# Changes to a minibinder against a RelE/ParE family toxin

The target was a bacterial type II toxin-antitoxin system toxin of the RelE/ParE family.

Target sequence: MMHPSSKSPLTRLVYDGRVLRIEFYVAPNGTAPAEDWLEQLSVAAQQKFAALFVRMGDTGKIWNERKFKHLTGTDQLFEFKVEADRILCFFFVGRRLILMHGFRKAVDKTPQREIDRAEAYKKDFEGRARYEN

Starting binder sequence: MKEIKKLRVKVDFDNIEEVLEKIFDHVGPAFYVSGNEDEGKIYILNIDEQKYYALDKGAEYEIEVDDDNNVEVTRLTEN

Predicted structure:
Amino acid sequence: MMHPSSKSPLTRLVYDGRVLRIEFYVAPNGTAPAEDWLEQLSVAAQQKFAALFVRMGDTGKIWNERKFKHLTGTDQLFEFKVEADRILCFFFVGRRLILMHGFRKAVDKTPQREIDRAEAYKKDFEGRARYEN
Amino acid sequence: MKEIKKLRVKVDFDNIEEVLEKIFDHVGPAFYVSGNEDEGKIYILNIDEQKYYALDKGAEYEIEVDDDNNVEVTRLTEN
Repeated sequence: MMHPSSKSPLTRLVYDGRVLRIEFYVAPNGTAPAEDWLEQLSVAAQQKFAALFVRMGDTGKIWNERKFKHLTGTDQLFEFKVEADRILCFFFVGRRLILMHGFRKAVDKTPQREIDRAEAYKKDFEGRARYEN
Repeated sequence: MKEIKKLRVKVDFDNIEEVLEKIFDHVGPAFYVSGNEDEGKIYILNIDEQKYYALDKGAEYEIEVDDDNNVEVTRLTEN
């Protein structure tokens, strides 16, 4: 008998690579904001992000800042980049890369609201991850 | 007996991918190595310990790594 879950999983697997496991963050209400964002994009854009996830998972390195960038002034946030689209993420214990949410960058600066949102997701994830052990 | 590998590297953003490759080959895949040109820094992140090291553009460093992934980053000074 399948039980409705009263406890959300912490993540959903994206790609279990050779050196890094790529995962979508899942919020307490069961939504996966990065997954939901990605599904709204064109198939071509989804395929471009998927290729970056595979490359990161299998190599542990994407050094082209036009594709993957460490965000200055943040709590070790990173972003995947496909044209104007962004997915914010962070590295976590167990060689995991957690994808938090996506947005479309309309101007040169990364909006502070998107950084704040990602840091809130990171805090939620880290808090709940403590109870897995 | 503890084995320590040493790498000496200058942080040069004109050839940043070559620098990042040298550091990554040295420390290995337990680390994430990245550059941030806007800040003029290279970051080395020990993923499982959630510790990072920042290396400044234009400076030279010696990076020591042992068999247990303990890293020591030393800024080299002129004398």

All structures and binding outcomes here came from prediction, and none was measured.

## E39K

The binder's Glu39, in a loop, rested against the target's Thr72. Changing it to lysine was predicted to weaken binding, so the starting design remained the running best. Lys39 still met Thr72, leaving no obvious explanation in the contacts, although a positive charge may be less suitable here.

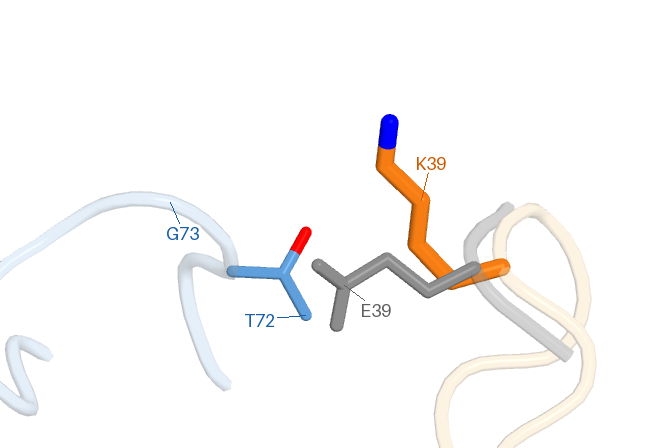
E39K beside the target's Thr72 and Gly73, with the old side chain gray, the new one orange and target residues blue. Dashes in these pictures mark polar contacts in a single prediction; the text follows the consensus of the predictions, so the two can differ.

## N36S/Y52E

On the binder's second strand, Asn36 hydrogen-bonded to the backbone of the target's His70, while Tyr52, on the fourth, lay against the target's Gln76. This mutant was predicted to stabilize the complex and became the running best.

Ser36 only grazed the target, but Glu52 formed a hydrogen bond with His70, a natural partner for a carboxylate. The binder's Tyr43 and Leu45 also gained contact with the target's Thr72 and Phe78, respectively. The pair may have seated the sheet better, though neither change can be credited alone.

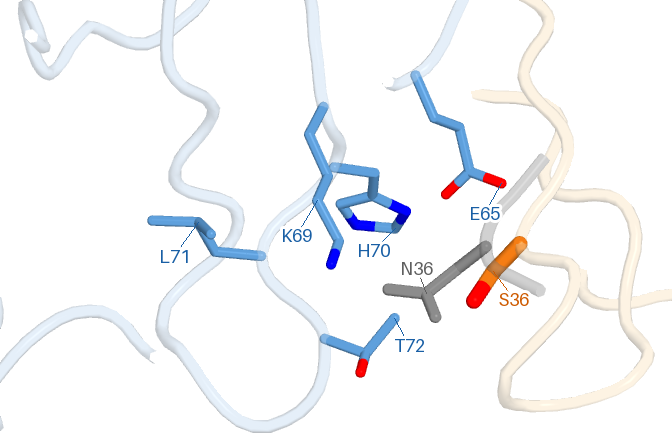
N36S with the target's Glu65, Lys69, His70 and Thr72.

## A30Q

The binder's loop residue Ala30 just brushed the target's Arg95. Glutamine was predicted to be tolerated, with no gain, and was not kept. It hardly engaged Arg95 either, suggesting that the extra length went unused.

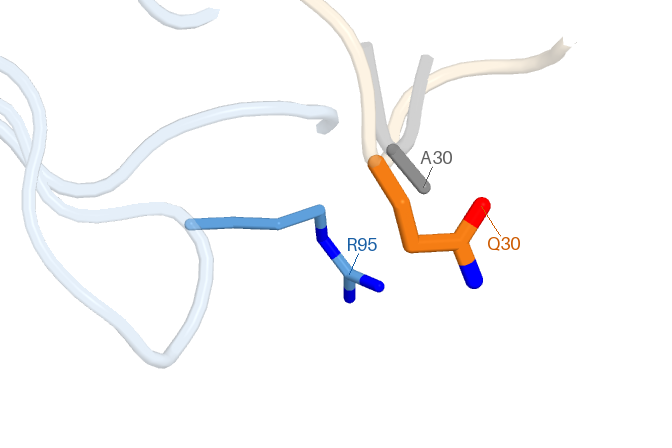
A30Q near the target's Arg95.

## E17R/E52G

Glu17, in the binder's helix, skimmed the target's Trp63, and Glu52 held the hydrogen bond to the target's His70. Together the changes were predicted to be severely damaging. No reliable bound arrangement emerged, so new contacts could not be read. Glycine cannot make that side-chain bond and tends to loosen strands, but the charge reversal at position 17 may also have contributed.

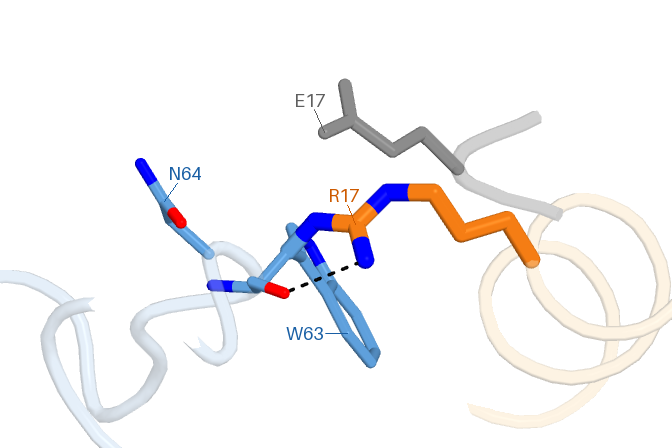
E17R near the target's Trp63 and Asn64.

## A30F/Y32K

The binder's Ala30 lay at the fringe, by the target's Arg95. Tyr32, on the second strand, nestled among the target's Met56, Gly60, Phe68, Phe78 and Phe91 and hydrogen-bonded to the Ile62 backbone. The mutant was predicted to destabilize the complex greatly.

Phe30 leaned on Arg95, while Lys32 retained only the phenylalanines. Burying a charge among nonpolar rings was a plausible cost, although Phe30 could have shared the blame.

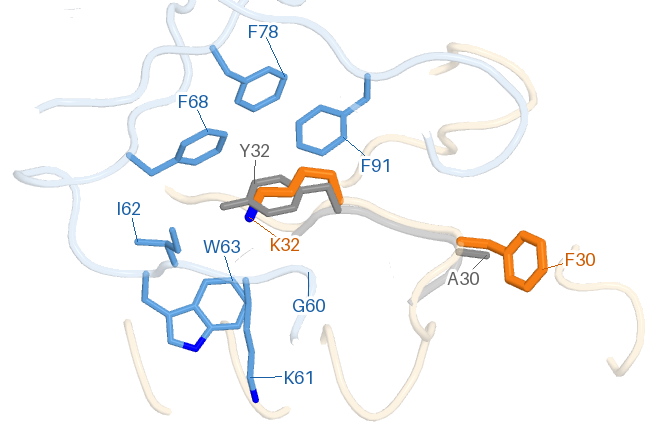
Y32K, made with A30F, among the target's Ile62, Phe68, Phe78 and Phe91.

## E52R

This change replaced the binder's Glu52, the hydrogen-bond partner of the target's His70. Arginine was predicted to weaken binding. It still bonded to His70 and added a salt bridge and a hydrogen bond to the backbone of the target's Asp75. However, the binder's Tyr43 lost contact with the target's His70 and Thr72, so accommodating the longer, positive side chain may have disturbed neighboring packing.

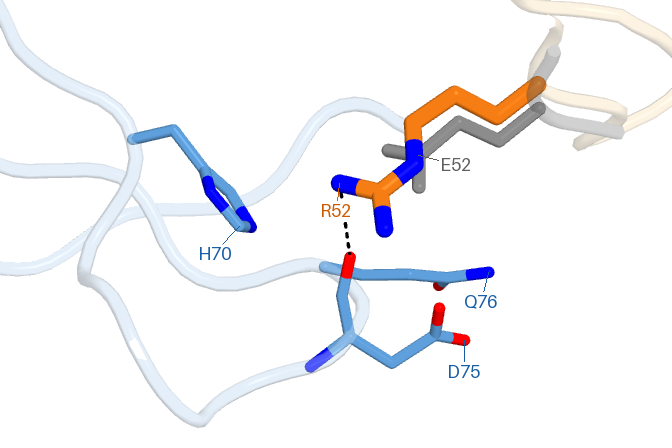
E52R with the target's His70, Asp75 and Gln76.

## L20Y/L45W

The binder's helical Leu20 touched the target's Trp63, and Leu45, on the third strand, sat against the target's Phe78 and Phe91. Enlarging both was predicted to be highly damaging.

Tyr20 stayed on Trp63, but Trp45 left the phenylalanines for the target's Gln76, and the binder's Glu52 lost its bond to His70. Tryptophan was probably too large for the leucine's place, though it was not tested alone.

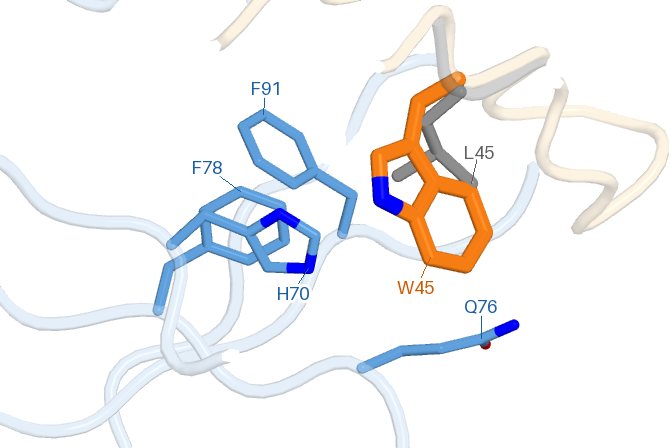
L45W with the target's His70, Gln76, Phe78 and Phe91.

## E17Y/L45V

The binder's Glu17 made only glancing contact with the target's Trp63, whereas Leu45 met the target's Phe78 and Phe91. This pair was predicted to weaken binding sharply, and no dependable docking was obtained. Valine may have been too short to reach the rings, which would fit a need for leucine's size, but Tyr17 could also have been responsible.

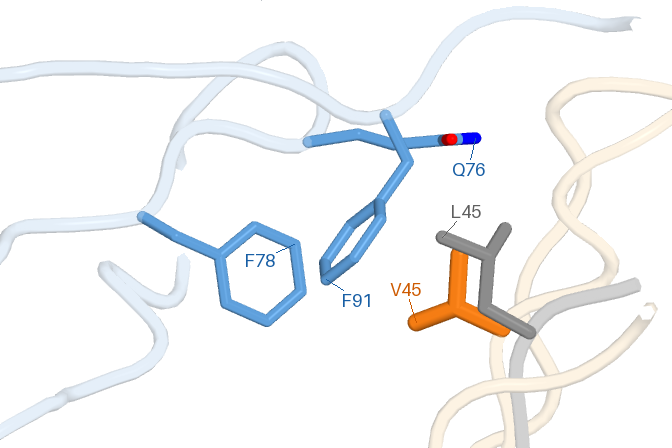
L45V near the target's Gln76, Phe78 and Phe91.

## G35H

Gly35, on the binder's second strand, scarcely reached the target's Glu65. Histidine was predicted to be advantageous, and this mutant became the running best, carrying N36S/Y52E with it.

His35 settled against Glu65, even as the binder's Asp38 lost its salt bridge to the target's Lys69 and Glu39 lost a hydrogen bond to Thr72. The polar ring probably covered surface that glycine had left open, and replacing glycine may also have steadied the strand.

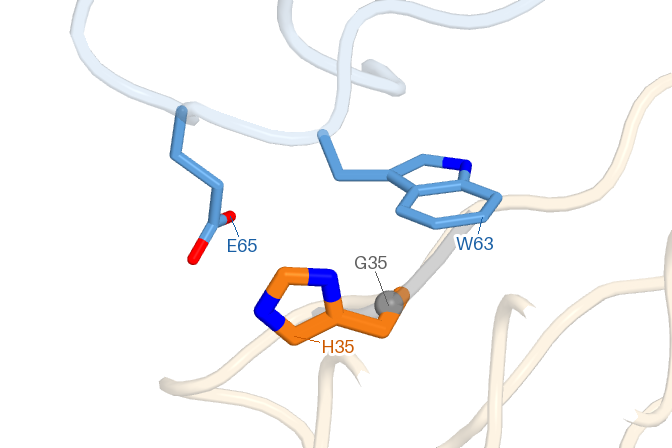
G35H beside the target's Trp63 and Glu65.

## E21R/S34D

The binder's helical Glu21 formed a salt bridge with the target's Lys61 and touched Trp63. Ser34, on the second strand, lightly contacted the target's Trp63, His70 and Phe78. The changes were predicted to destabilize the complex severely.

Both new residues met Trp63, but the salt bridge vanished, as did the bond from the binder's Tyr32 to the target's Ile62. Either placing arginine near a lysine or placing aspartate in an aromatic setting could have been costly.

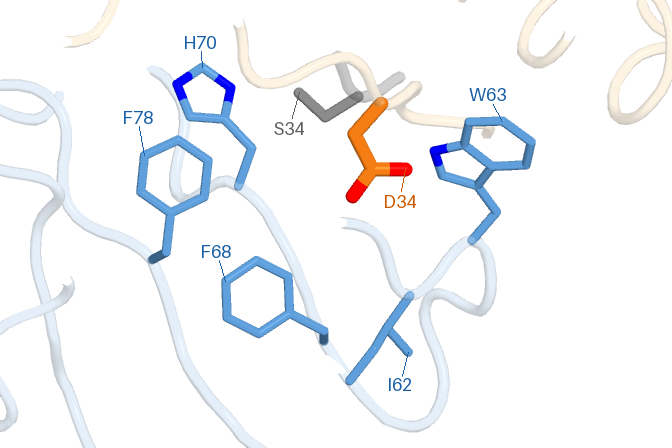
S34D with the target's Trp63, Phe68, His70 and Phe78.

## N15I

The binder's Asn15 sat in a loop without any consistent target contact. Isoleucine there was predicted to be very damaging. It made no consistent contact either, and the scattered shifts elsewhere did not explain the result. Asparagine often supports turns that branched side chains suit poorly, so the effect may have arisen within the binder's own fold.

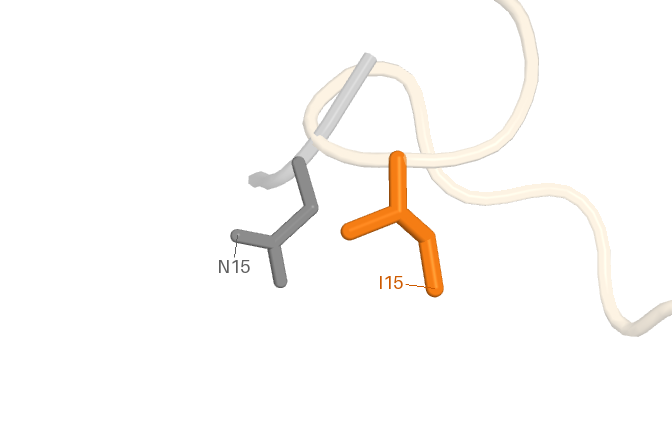
N15I, with the old binder laid onto the new pose and no target residue close enough to draw.

## E17L/E52L

These changes replaced the binder's Glu17, at the edge of the target's Trp63, and Glu52, bonded to the target's His70. The mutant was predicted to weaken binding greatly.

Leu17 pressed against Trp63 and Leu52 against His70, but the latter could not hydrogen-bond. The binder's Tyr43, Ile47 and Asp48 also lost contacts. Nonpolar packing may have been a poor substitute for the polar bond, though the two changes were not separated.

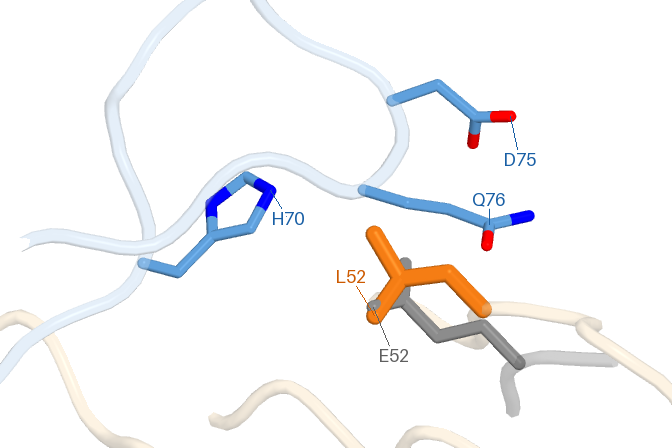
E52L with the target's His70, Asp75 and Gln76.

## Y32W

The binder's Tyr32 occupied the target's phenylalanine-lined pocket, its hydroxyl reaching the Ile62 backbone. Tryptophan was predicted to destabilize the complex markedly. It kept the nonpolar contacts and also reached the target's Lys61, but the Ile62 bond disappeared, along with backbone bonds from the binder's Val33 and Glu37 to the target's Trp63 and Glu65. The larger ring may have crowded the pocket.

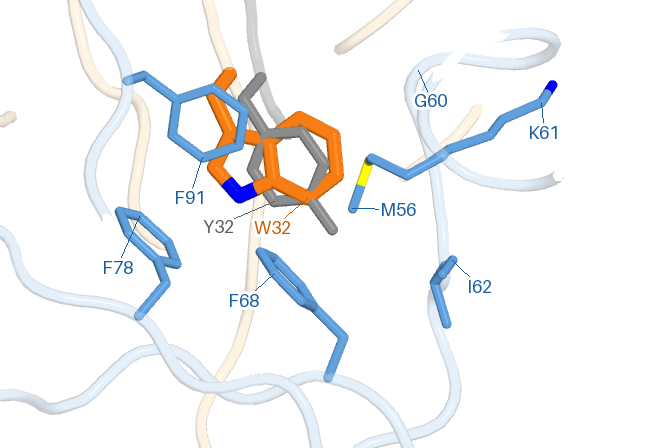
Y32W among the target's Met56, Ile62, Phe68, Phe78 and Phe91.

## Y32N

Here the same binder tyrosine, with its pocket contacts and bond to the target's Ile62, became asparagine. The change was predicted to be tolerated, with no net effect, and the running best stood.

Asn32 touched only the target's Phe91, while the binder's Glu17 and Val33 gained packing against Trp63. The Ile62 bond and Val33's backbone bond were lost here too, so those losses alone could not explain the tryptophan result. Excess bulk or buried charge seemed a likelier hazard than an underfilled pocket.

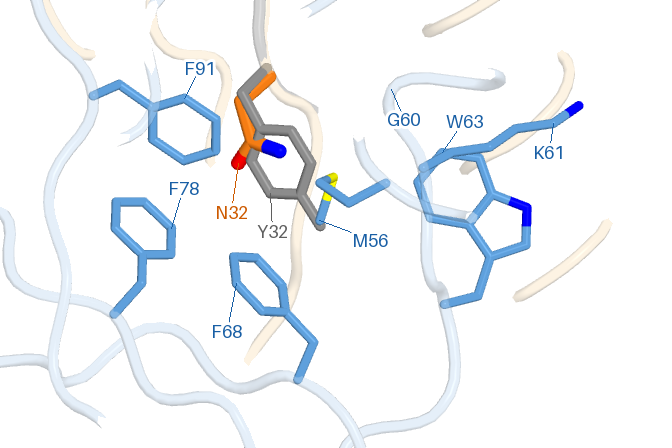
Y32N with the target's Met56, Phe68, Phe78 and Phe91.

## V33I/E52K

The binder's Val33 made a backbone hydrogen bond to the target's Trp63, and Glu52 bonded to the target's His70. Changing both was predicted to weaken binding.

Ile33 preserved the backbone bond. Lys52 abandoned His70 for a salt bridge with the target's Asp75, and the binder's Tyr43 lost touch with Thr72. The resemblance to E52R suggested that a long, positive side chain was again at fault, without clearing Ile33.

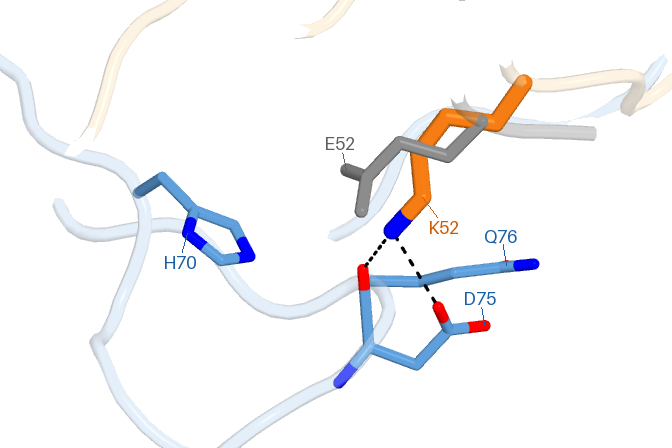
E52K with the target's His70, Asp75 and Gln76.

## D38E

In the running best, the binder's loop residue Asp38 only grazed the target's Lys69. Glutamate was predicted to leave binding about the same and was not adopted. It found no lasting partner, suggesting that this position contributed little.

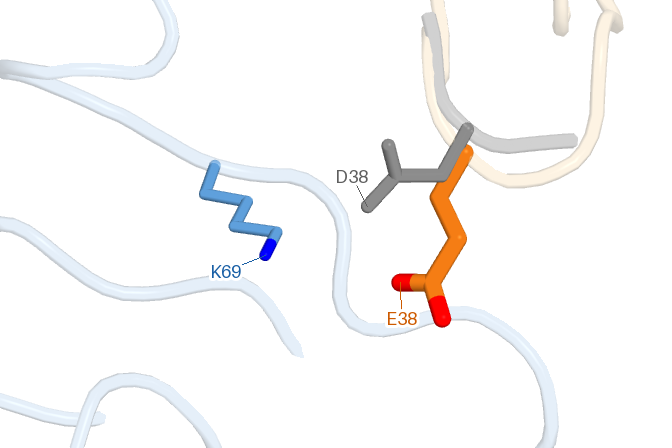
D38E near the target's Lys69.

## F24W

Phe24, in the binder's helix, covered the target's Gly60, Lys61 and Trp63. Tryptophan was predicted to be tolerated, but offered no advantage and was not retained. It touched only Trp63, and the binder's Pro29 lost contact with the target's Val19. An aromatic contact with Trp63 may have been enough here.

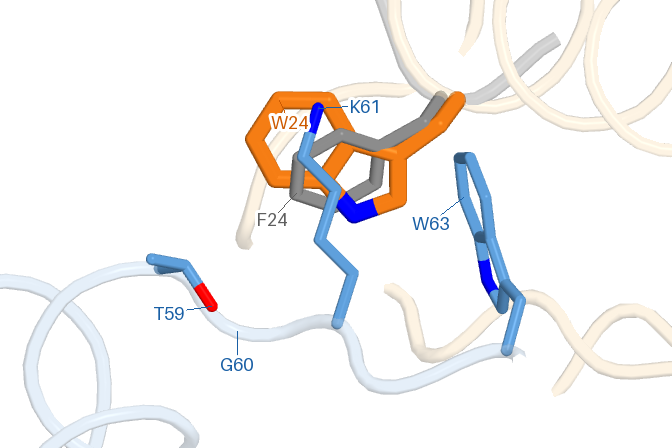
F24W with the target's Gly60, Lys61 and Trp63.

## E39P/Y43W

The binder's Glu39 lay against the target's Thr72, and Tyr43, on the third strand, against both His70 and Thr72. The pair was predicted to be neutral, leaving the running best in place. Pro39 and Trp43 preserved those contacts, which probably explained the tolerance, although the binder's Glu37 lost its backbone bond to the target's Glu65.

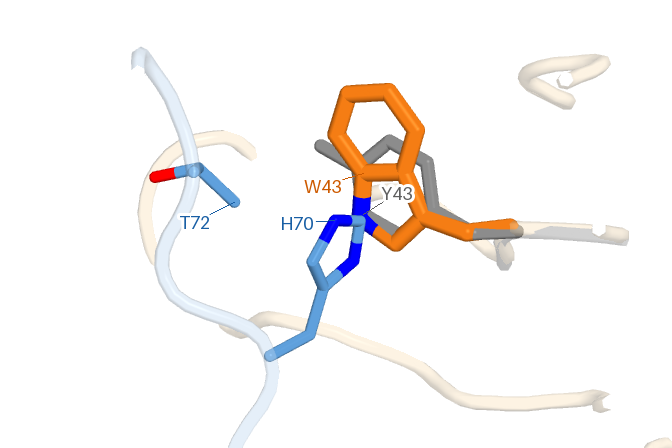
Y43W beside the target's His70 and Thr72.

## The overall best design

The best design carried G35H/N36S/Y52E. It was predicted to bind far more strongly than the start, with a confidently modelled interface.

Final binder sequence: MKEIKKLRVKVDFDNIEEVLEKIFDHVGPAFYVSHSEDEGKIYILNIDEQKEYALDKGAEYEIEVDDDNNVEVTRLTEN

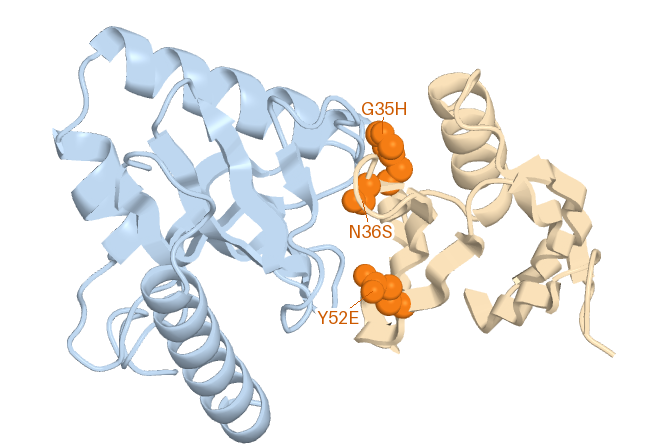
The final complex, with the target pale blue, the binder pale orange and side chains that differ from the start as orange spheres.

## What this target wants from a binder

The predictions favor nonpolar cover for two aromatic areas of the target. The binder's Leu20 and Phe24 covered Trp63, with Glu21 pairing with neighboring Lys61. The binder's Tyr32, Leu45 and Ile47 covered the patch formed by Phe68, Phe78, Phe91 and Phe92. Position 32 accepted tyrosine or the smaller asparagine. Leucine appeared to suit position 45, although its replacements came only in pairs.

Around these areas, the predictions favor histidine at binder position 35 against the target's Glu65, an aromatic residue at 43 against His70 and Thr72, and glutamate at 52 bonded to His70, alongside serine at 36. Backbone hydrogen bonds from the binder's Val33, Glu37, Asp48 and Gln50 completed the modelled interface.

The predictions argue against tryptophan at binder position 32, lysine at 39, arginine at 52 and isoleucine at 15, even though that last position lay away from the target. Paired changes also cast doubt on charge at 32 or 34, reversing the charge at 21, and lysine, glycine or leucine at 52.